The target was a polyisoprenoid-binding protein.

Target sequence: MKFFPVCMLLLLCNSSLAADRYRIDPEHTATRFSYLHWGLSQQQGKFEKHSGWLELDTAAQRGTVELQIEVSSVRTGTALFDKTLLSSAFFDAERYPQILFRSTAMQFDGEQLKQVDGVLRIRDTEKPVSLKITHFHCRWMLLYLRQACGANGETTIKRSGFGMGRYAPFVSDEMALSFDIEAIRE

Starting binder: GLTVEQLWQILQEKVAKMDKIFEKILKSEIGSKEEKELVAEEWIVFKSFMNYLARYLVAKAAEDAS

Structure prediction before any mutation:
């Protein structure tokens, strides 16, 4: 006689707890890297193609991010060096076409994201990294008619830790990474 | 000895030489005998560059202190 109410109430309760989900905007997302050439000058390159997602609840001081970086999108301004970076001596893009980052923790000061801890995978190696968040902002965007978030993050890695230490110190083992991420609410 | 200006000129020549050798390294087959020989040559020039860089920095510091 009474078949209806309990399952419907449980479904309604569950749906009201969903976190805000954002898609990484590949048009406004970039990963830059820099290194010392000859121990003398900083040189840099970037990856231009990204995908991934962000879940965020700044009031609850929680979030998660997953980022995929297409290795073949690397640009240094020199075609010869771009080719070398794709080779088995470096990223080995044929075997490992993506660099992956997955967050494990986020640290907030109030509603401001300040640090993202996670795991960075390059080639077949995963290493914990901490990203210092130097800028973070979310706002409604007329252009998209949606909420959007943007962030800048920084970290340092050693290439040798990922099996990419060839030609050090001519190309420094230490690499500064910066992540410029924009995401649009789904 | 060498002046600050002469040391600077030598450093520029070493950088140009290292860049030319590195270009050959990048064109060589990874792991080949040619690559290994070019990397060894690059190390010789790089060590020489580092020695002259140290001499330049000392000479420059003495000039600035005067």

All structures and binding outcomes here were computed predictions, not measurements.

The first candidate changed F to V at position 46, in the binder's second helix, where the ring had rested against target W38, P169 and F170. Relative to the starting design, this greatly weakened the predicted association, so F46 stayed. The variant had no reliable placement on the target. Valine was probably too short to cover that patch as a flat ring could.

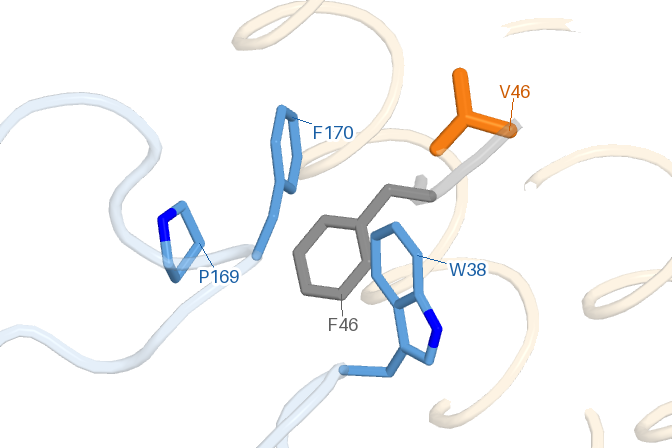
F to V at position 46, overlaid on the earlier pose, with the old side chain gray, the new one orange, and target W38, P169 and F170 blue. Here and below, any dashes link polar atoms that lie close in one sampled model; only those that persist from model to model count as bonds in the text.

Next came L to V at position 11 with E to V at position 42. In the first helix, L11 had made no consistent target contact, while E42, in the second, had touched target W38 and F170. Binding was predicted to improve, and this became the working design. V42 touched the same two rings, and binder F49 gained contact with target W38. A nonpolar side chain plausibly suited those aromatic neighbors better than a carboxylate, though neither replacement was tested alone.

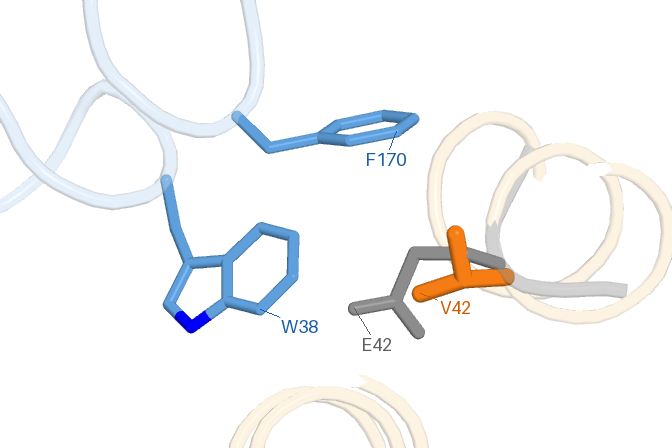
E to V at position 42, beside target W38 and F170.

L to R at position 57 altered a second-helix residue that had no persistent contact with the target. Judged against the working design, the modelled hold was firmer, and R57 was carried forward. The arginine had no persistent contact in this model either, so the contacts did not explain the gain.

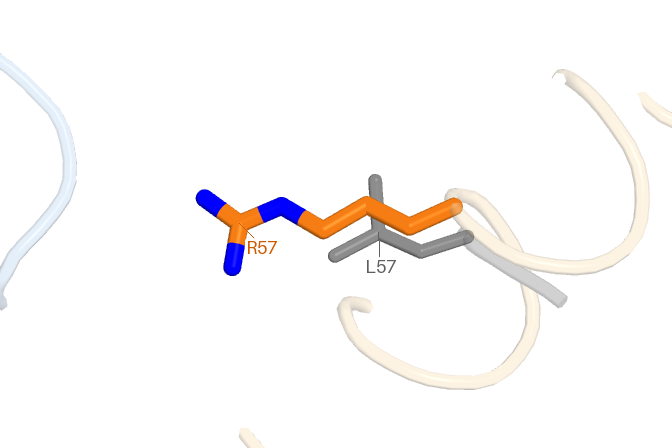
L to R at position 57, with no target residue near enough to draw.

D to V at position 19 replaced a first-helix side chain that had hydrogen-bonded to target W38. Relative to the working design, it sharply weakened the predicted association and was dropped. V19 only grazed W38. A valine side chain cannot accept a hydrogen bond, so losing that link was the likely cost.

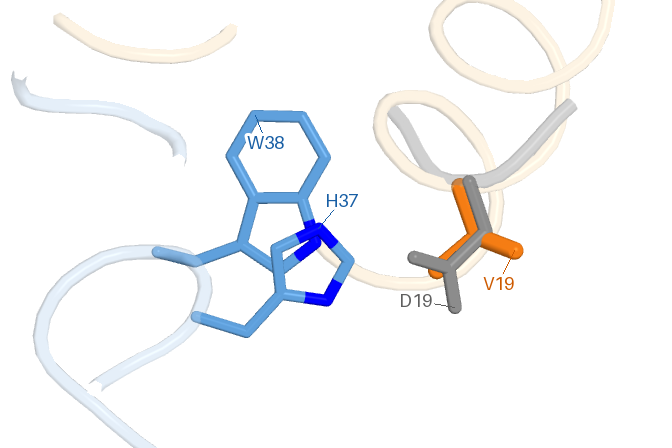
D to V at position 19, with target H37 and W38.

Another candidate combined E to D at position 35 with F to R at position 46. E35, in the second helix, had formed a salt bridge with target R166 and had both hydrogen-bonded to and leaned on Y167. Binder F46 had covered target W38, P169 and F170. Binding was expected to be severely compromised, and neither replacement was kept. No dependable bound arrangement emerged. Aspartate may have fallen short of its partners, and arginine brought charge to a nonpolar patch, but their effects could not be separated.

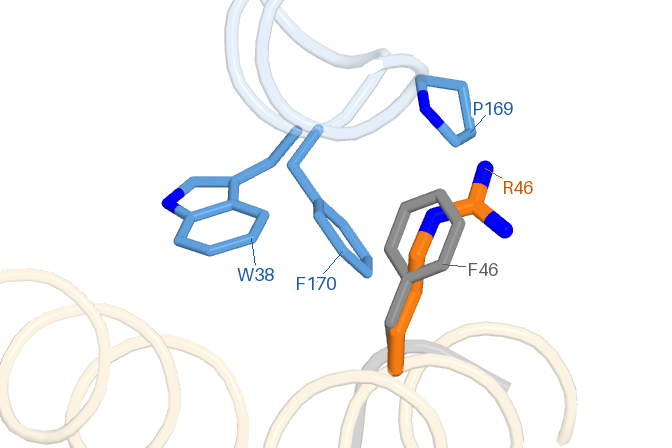
F to R at position 46, with target W38, P169 and F170.

I to Q at position 25 was paired with E to M at position 35. I25, in the first helix, had rested on target Y167, while E35 had engaged target R166 and Y167. The computed hold was far looser than the working design's, and the pair was set aside. The binder's placement was too uncertain to read contacts from. Methionine could not preserve the salt bridge, which may have mattered, though the more polar glutamine could also have contributed.

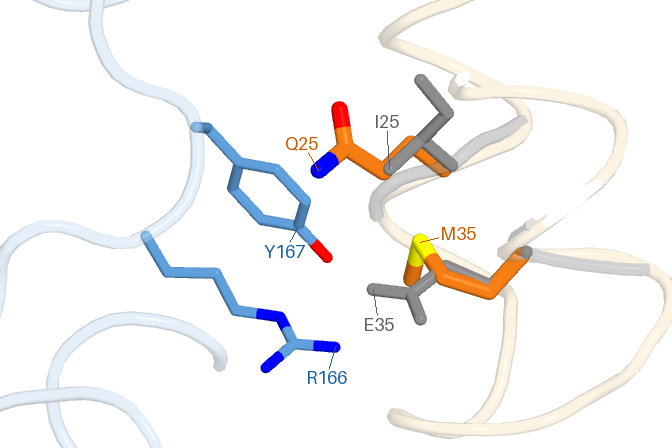
E to M at position 35 and I to Q at position 25, overlaid on the earlier pose, with target R166 and Y167.

F to H at position 49 exchanged a second-helix ring that had contacted target W38 and L40. This strengthened the predicted association, and H49 joined V11, V42 and R57 in the working design. Histidine still lay against W38 and added a hydrogen bond to its backbone. Elsewhere, binder W8 now touched target L40, and binder R57 hydrogen-bonded to the backbone of target G39. A compact ring with polar nitrogens probably suited this loop because it could both pack and satisfy an exposed backbone group.

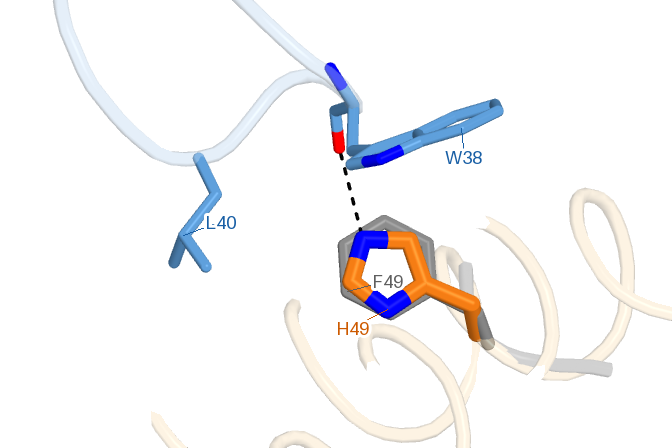
F to H at position 49, with target W38 and L40.

I to L at position 44 involved a second-helix residue with no regular target contact. Binding was predicted to be essentially untouched, and I44 stayed. Leucine made no regular contact either, consistent with a mild swap away from the interface.

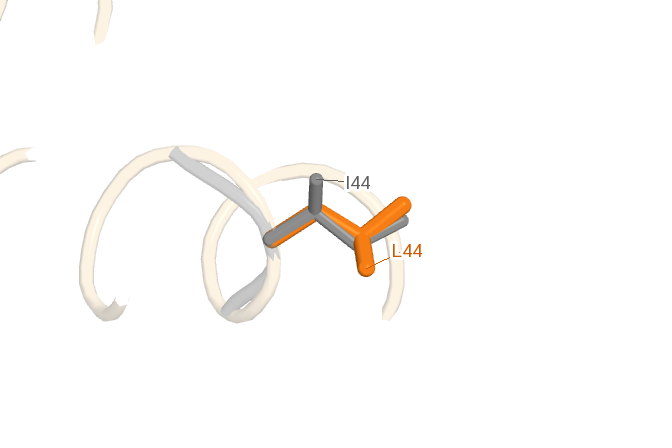
I to L at position 44, with no target residue close enough to show.

H to W at position 49 replaced the ring that had touched target W38 and bonded to its backbone. Against the working design, the modelled hold was much looser, so H49 remained. Tryptophan contacted target W38 and L40 without the hydrogen bond. Binder W8 and L53 both lost target L40, and binder R57 lost its bond to target G39. The bulkier ring seemed to keep its neighbors from settling against the loop.

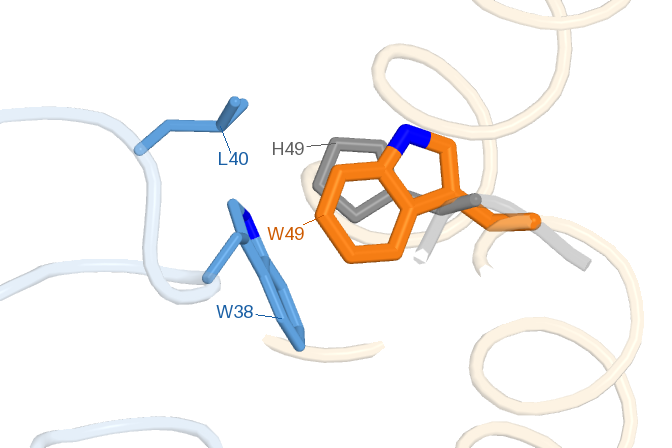
H to W at position 49, with target W38 and L40.

I to A at position 25 shortened the side chain that had leaned on target Y167. It did not appreciably alter the predicted association and was not adopted. A25 only brushed Y167, while binder L26 picked up that tyrosine and lost target T84. This shift may have compensated for the missing bulk.

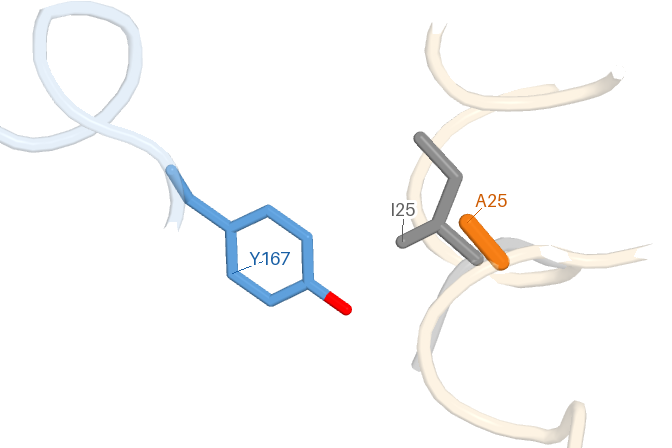
I to A at position 25, beside target Y167.

F to Y at position 22 added a hydroxyl to a first-helix ring that had sat against target W38 and Y167. Binding was expected to be compromised, and F22 was retained. Tyrosine kept both partners, so the contacts alone gave no explanation. One possibility was the cost of burying a hydroxyl without a hydrogen-bond partner.

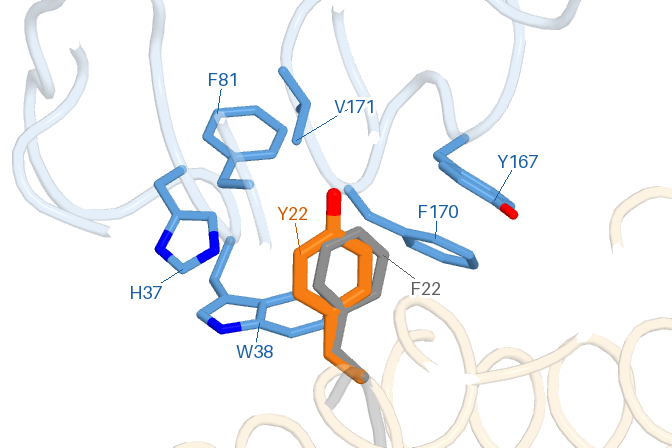
F to Y at position 22, among target residues including W38, F81, Y167 and F170.

D to E at position 19 came with W to F at position 43. D19 had hydrogen-bonded to target W38, and W43, in the second helix, had covered target P169 and F170. The predicted hold was far looser than that of the working design, which stayed unchanged. E19 kept the hydrogen bond and also pressed against W38, whereas F43 kept F170 but lost P169. Reduced coverage by the smaller ring, strain from the longer acid, or both could have been responsible.

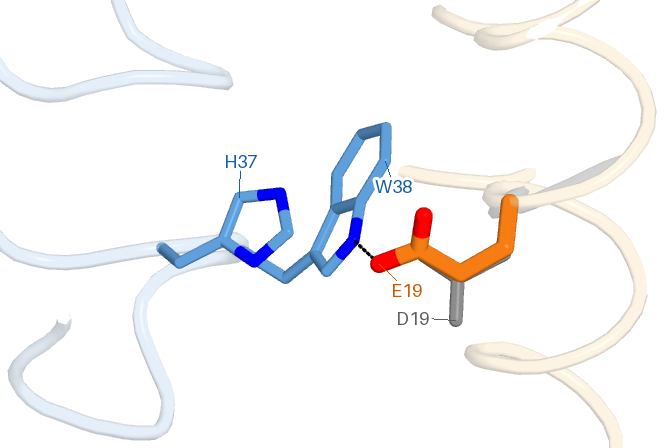
D to E at position 19, with target H37 and W38.

L to W at position 26 enlarged a first-helix residue that had touched L80 and T84 on a target helix. Relative to the working design, this greatly weakened the computed association, and L26 stayed. W26 kept both partners and also reached target F81, F90 and Y167, while binder F22 gained target F170. The added contacts did not account for the result, although the large indole may have been an awkward fit.

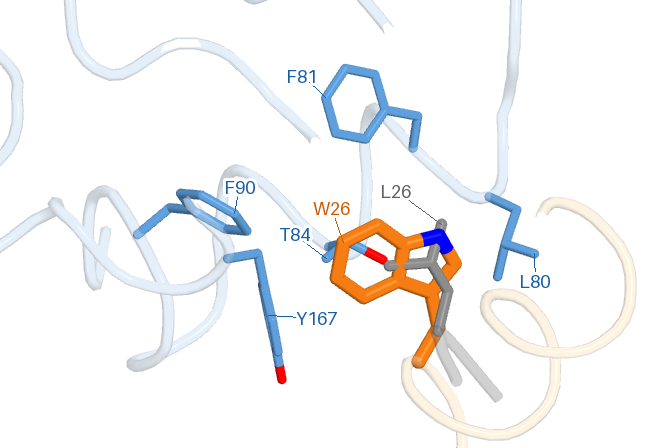
L to W at position 26, with target L80, F81, T84, F90 and Y167.

F to W at position 22 changed the ring lying against target W38 and Y167. Binding was predicted to suffer severely, and the replacement was dropped. The model gave no trustworthy bound position. Together with the tyrosine result, this suggested a snug site with little room beyond a plain phenyl ring.

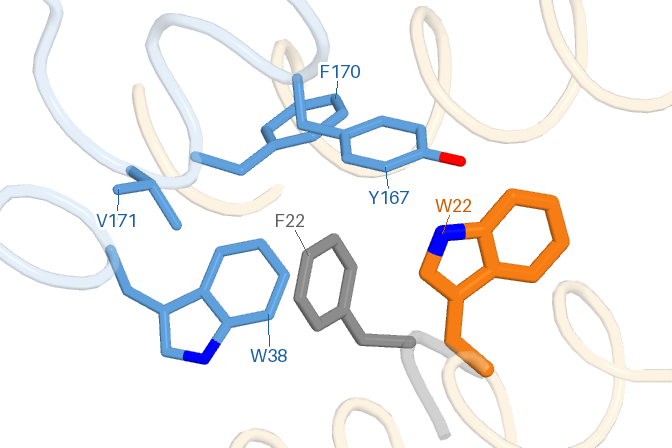
F to W at position 22, overlaid on the earlier pose, with target W38, Y167, F170 and V171.

F to I at position 46 returned to the ring covering target W38, P169 and F170. Judged against the working design, the modelled hold was much looser, so F46 remained. The complex could not be placed with confidence. As with valine, being nonpolar was apparently insufficient without the reach and flat face of phenylalanine.

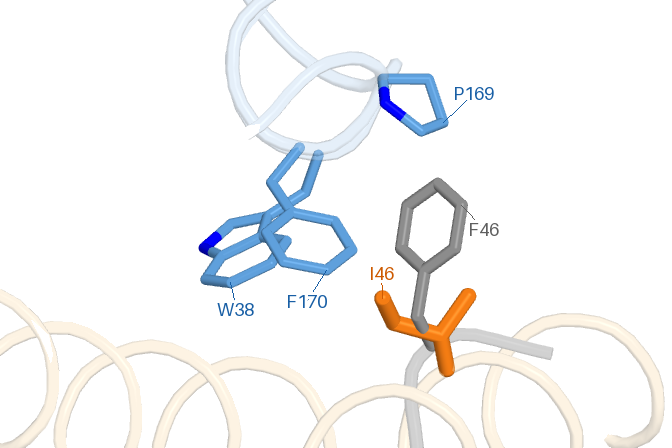
F to I at position 46, with target W38, P169 and F170.

I to P at position 30 was combined with E to A at position 35. I30, in the loop between the binder's helices, had touched target A89 and R166, and E35 had made its polar links to target R166 and Y167. The pair weakened the predicted association and was not kept. P30 only skimmed A89 and R166, and A35 had no lasting contact. Lost polar links and reduced loop packing were both plausible causes.

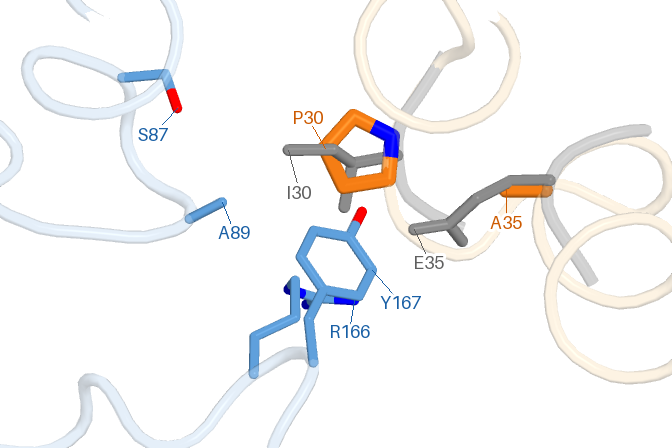
I to P at position 30 and E to A at position 35, with target S87, A89, R166 and Y167.

L to M at position 26 swapped the side chain resting on target L80 and T84. Binding was expected to be about the same, and the working design kept leucine. Methionine retained both partners and added target F81, while binder I30 lost target R166. A flexible chain of similar size probably fitted where the rigid tryptophan had not.

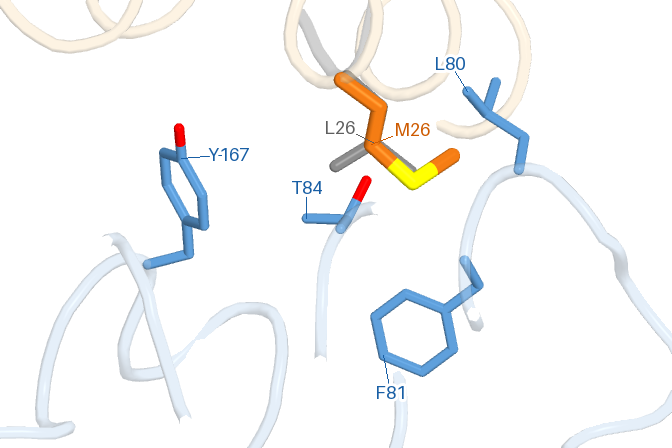
L to M at position 26, with target L80, F81, T84 and Y167.

I to R at position 30 was tried with V to I at position 42. I30 had contacted target A89 and R166, and V42 had contacted target W38 and F170. The computed hold was looser than the working design's, and neither replacement was adopted. Both new residues kept those partners, and R30 added a hydrogen bond to target S87 but brought its positive charge close to target R166. Repulsion may have outweighed the new bond, though the extra bulk of I42 could not be ruled out.

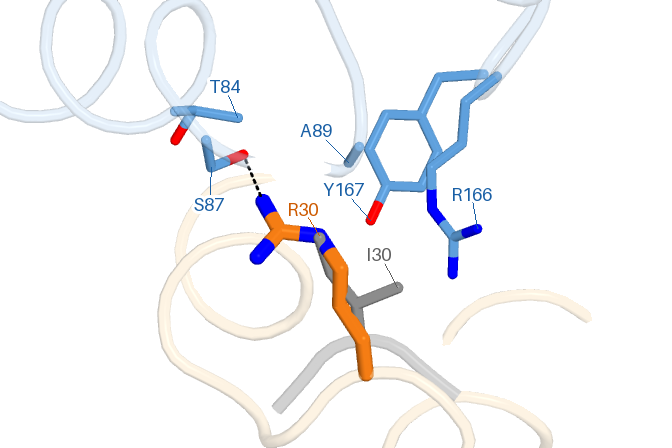
I to R at position 30, with target T84, S87, A89, R166 and Y167.

The best design overall carried L to V at position 11, E to V at position 42, F to H at position 49 and L to R at position 57. It was predicted to bind far better than the start, with a confidently modelled interface.

Final binder: GLTVEQLWQIVQEKVAKMDKIFEKILKSEIGSKEEKELVAEVWIVFKSHMNYLARYRVAKAAEDAS

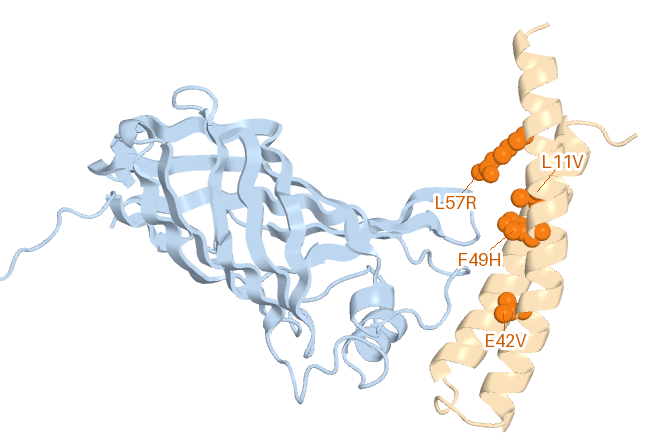
The whole final complex, with the target pale blue, the binder pale orange, and side chains that differ from the start as orange spheres.

The predictions favored a binder that covered target W38, Y167, P169 and F170 with closely fitting nonpolar side chains. Phenylalanine at binder positions 22 and 46 outperformed every alternative tried. Binder W43 and V42 completed that surface, although their support came only from paired replacements. Against the target helix, position 26 suited a medium-sized leucine or methionine, while nearby position 25 tolerated alanine.

Around that core, the predictions favored well-placed polar groups on the binder: D19 bonding to target W38, H49 bonding to the backbone of the same residue, and, on paired evidence, E35 linking to target R166 and Y167. R57 was also favored and reached the backbone of target G39 in the final model. The predictions argued against giving up the ring at position 46, adding a hydroxyl at 22, removing the hydrogen bond at 19, placing tryptophan at 22, 26 or 49 and, more tentatively, putting positive charge beside target R166.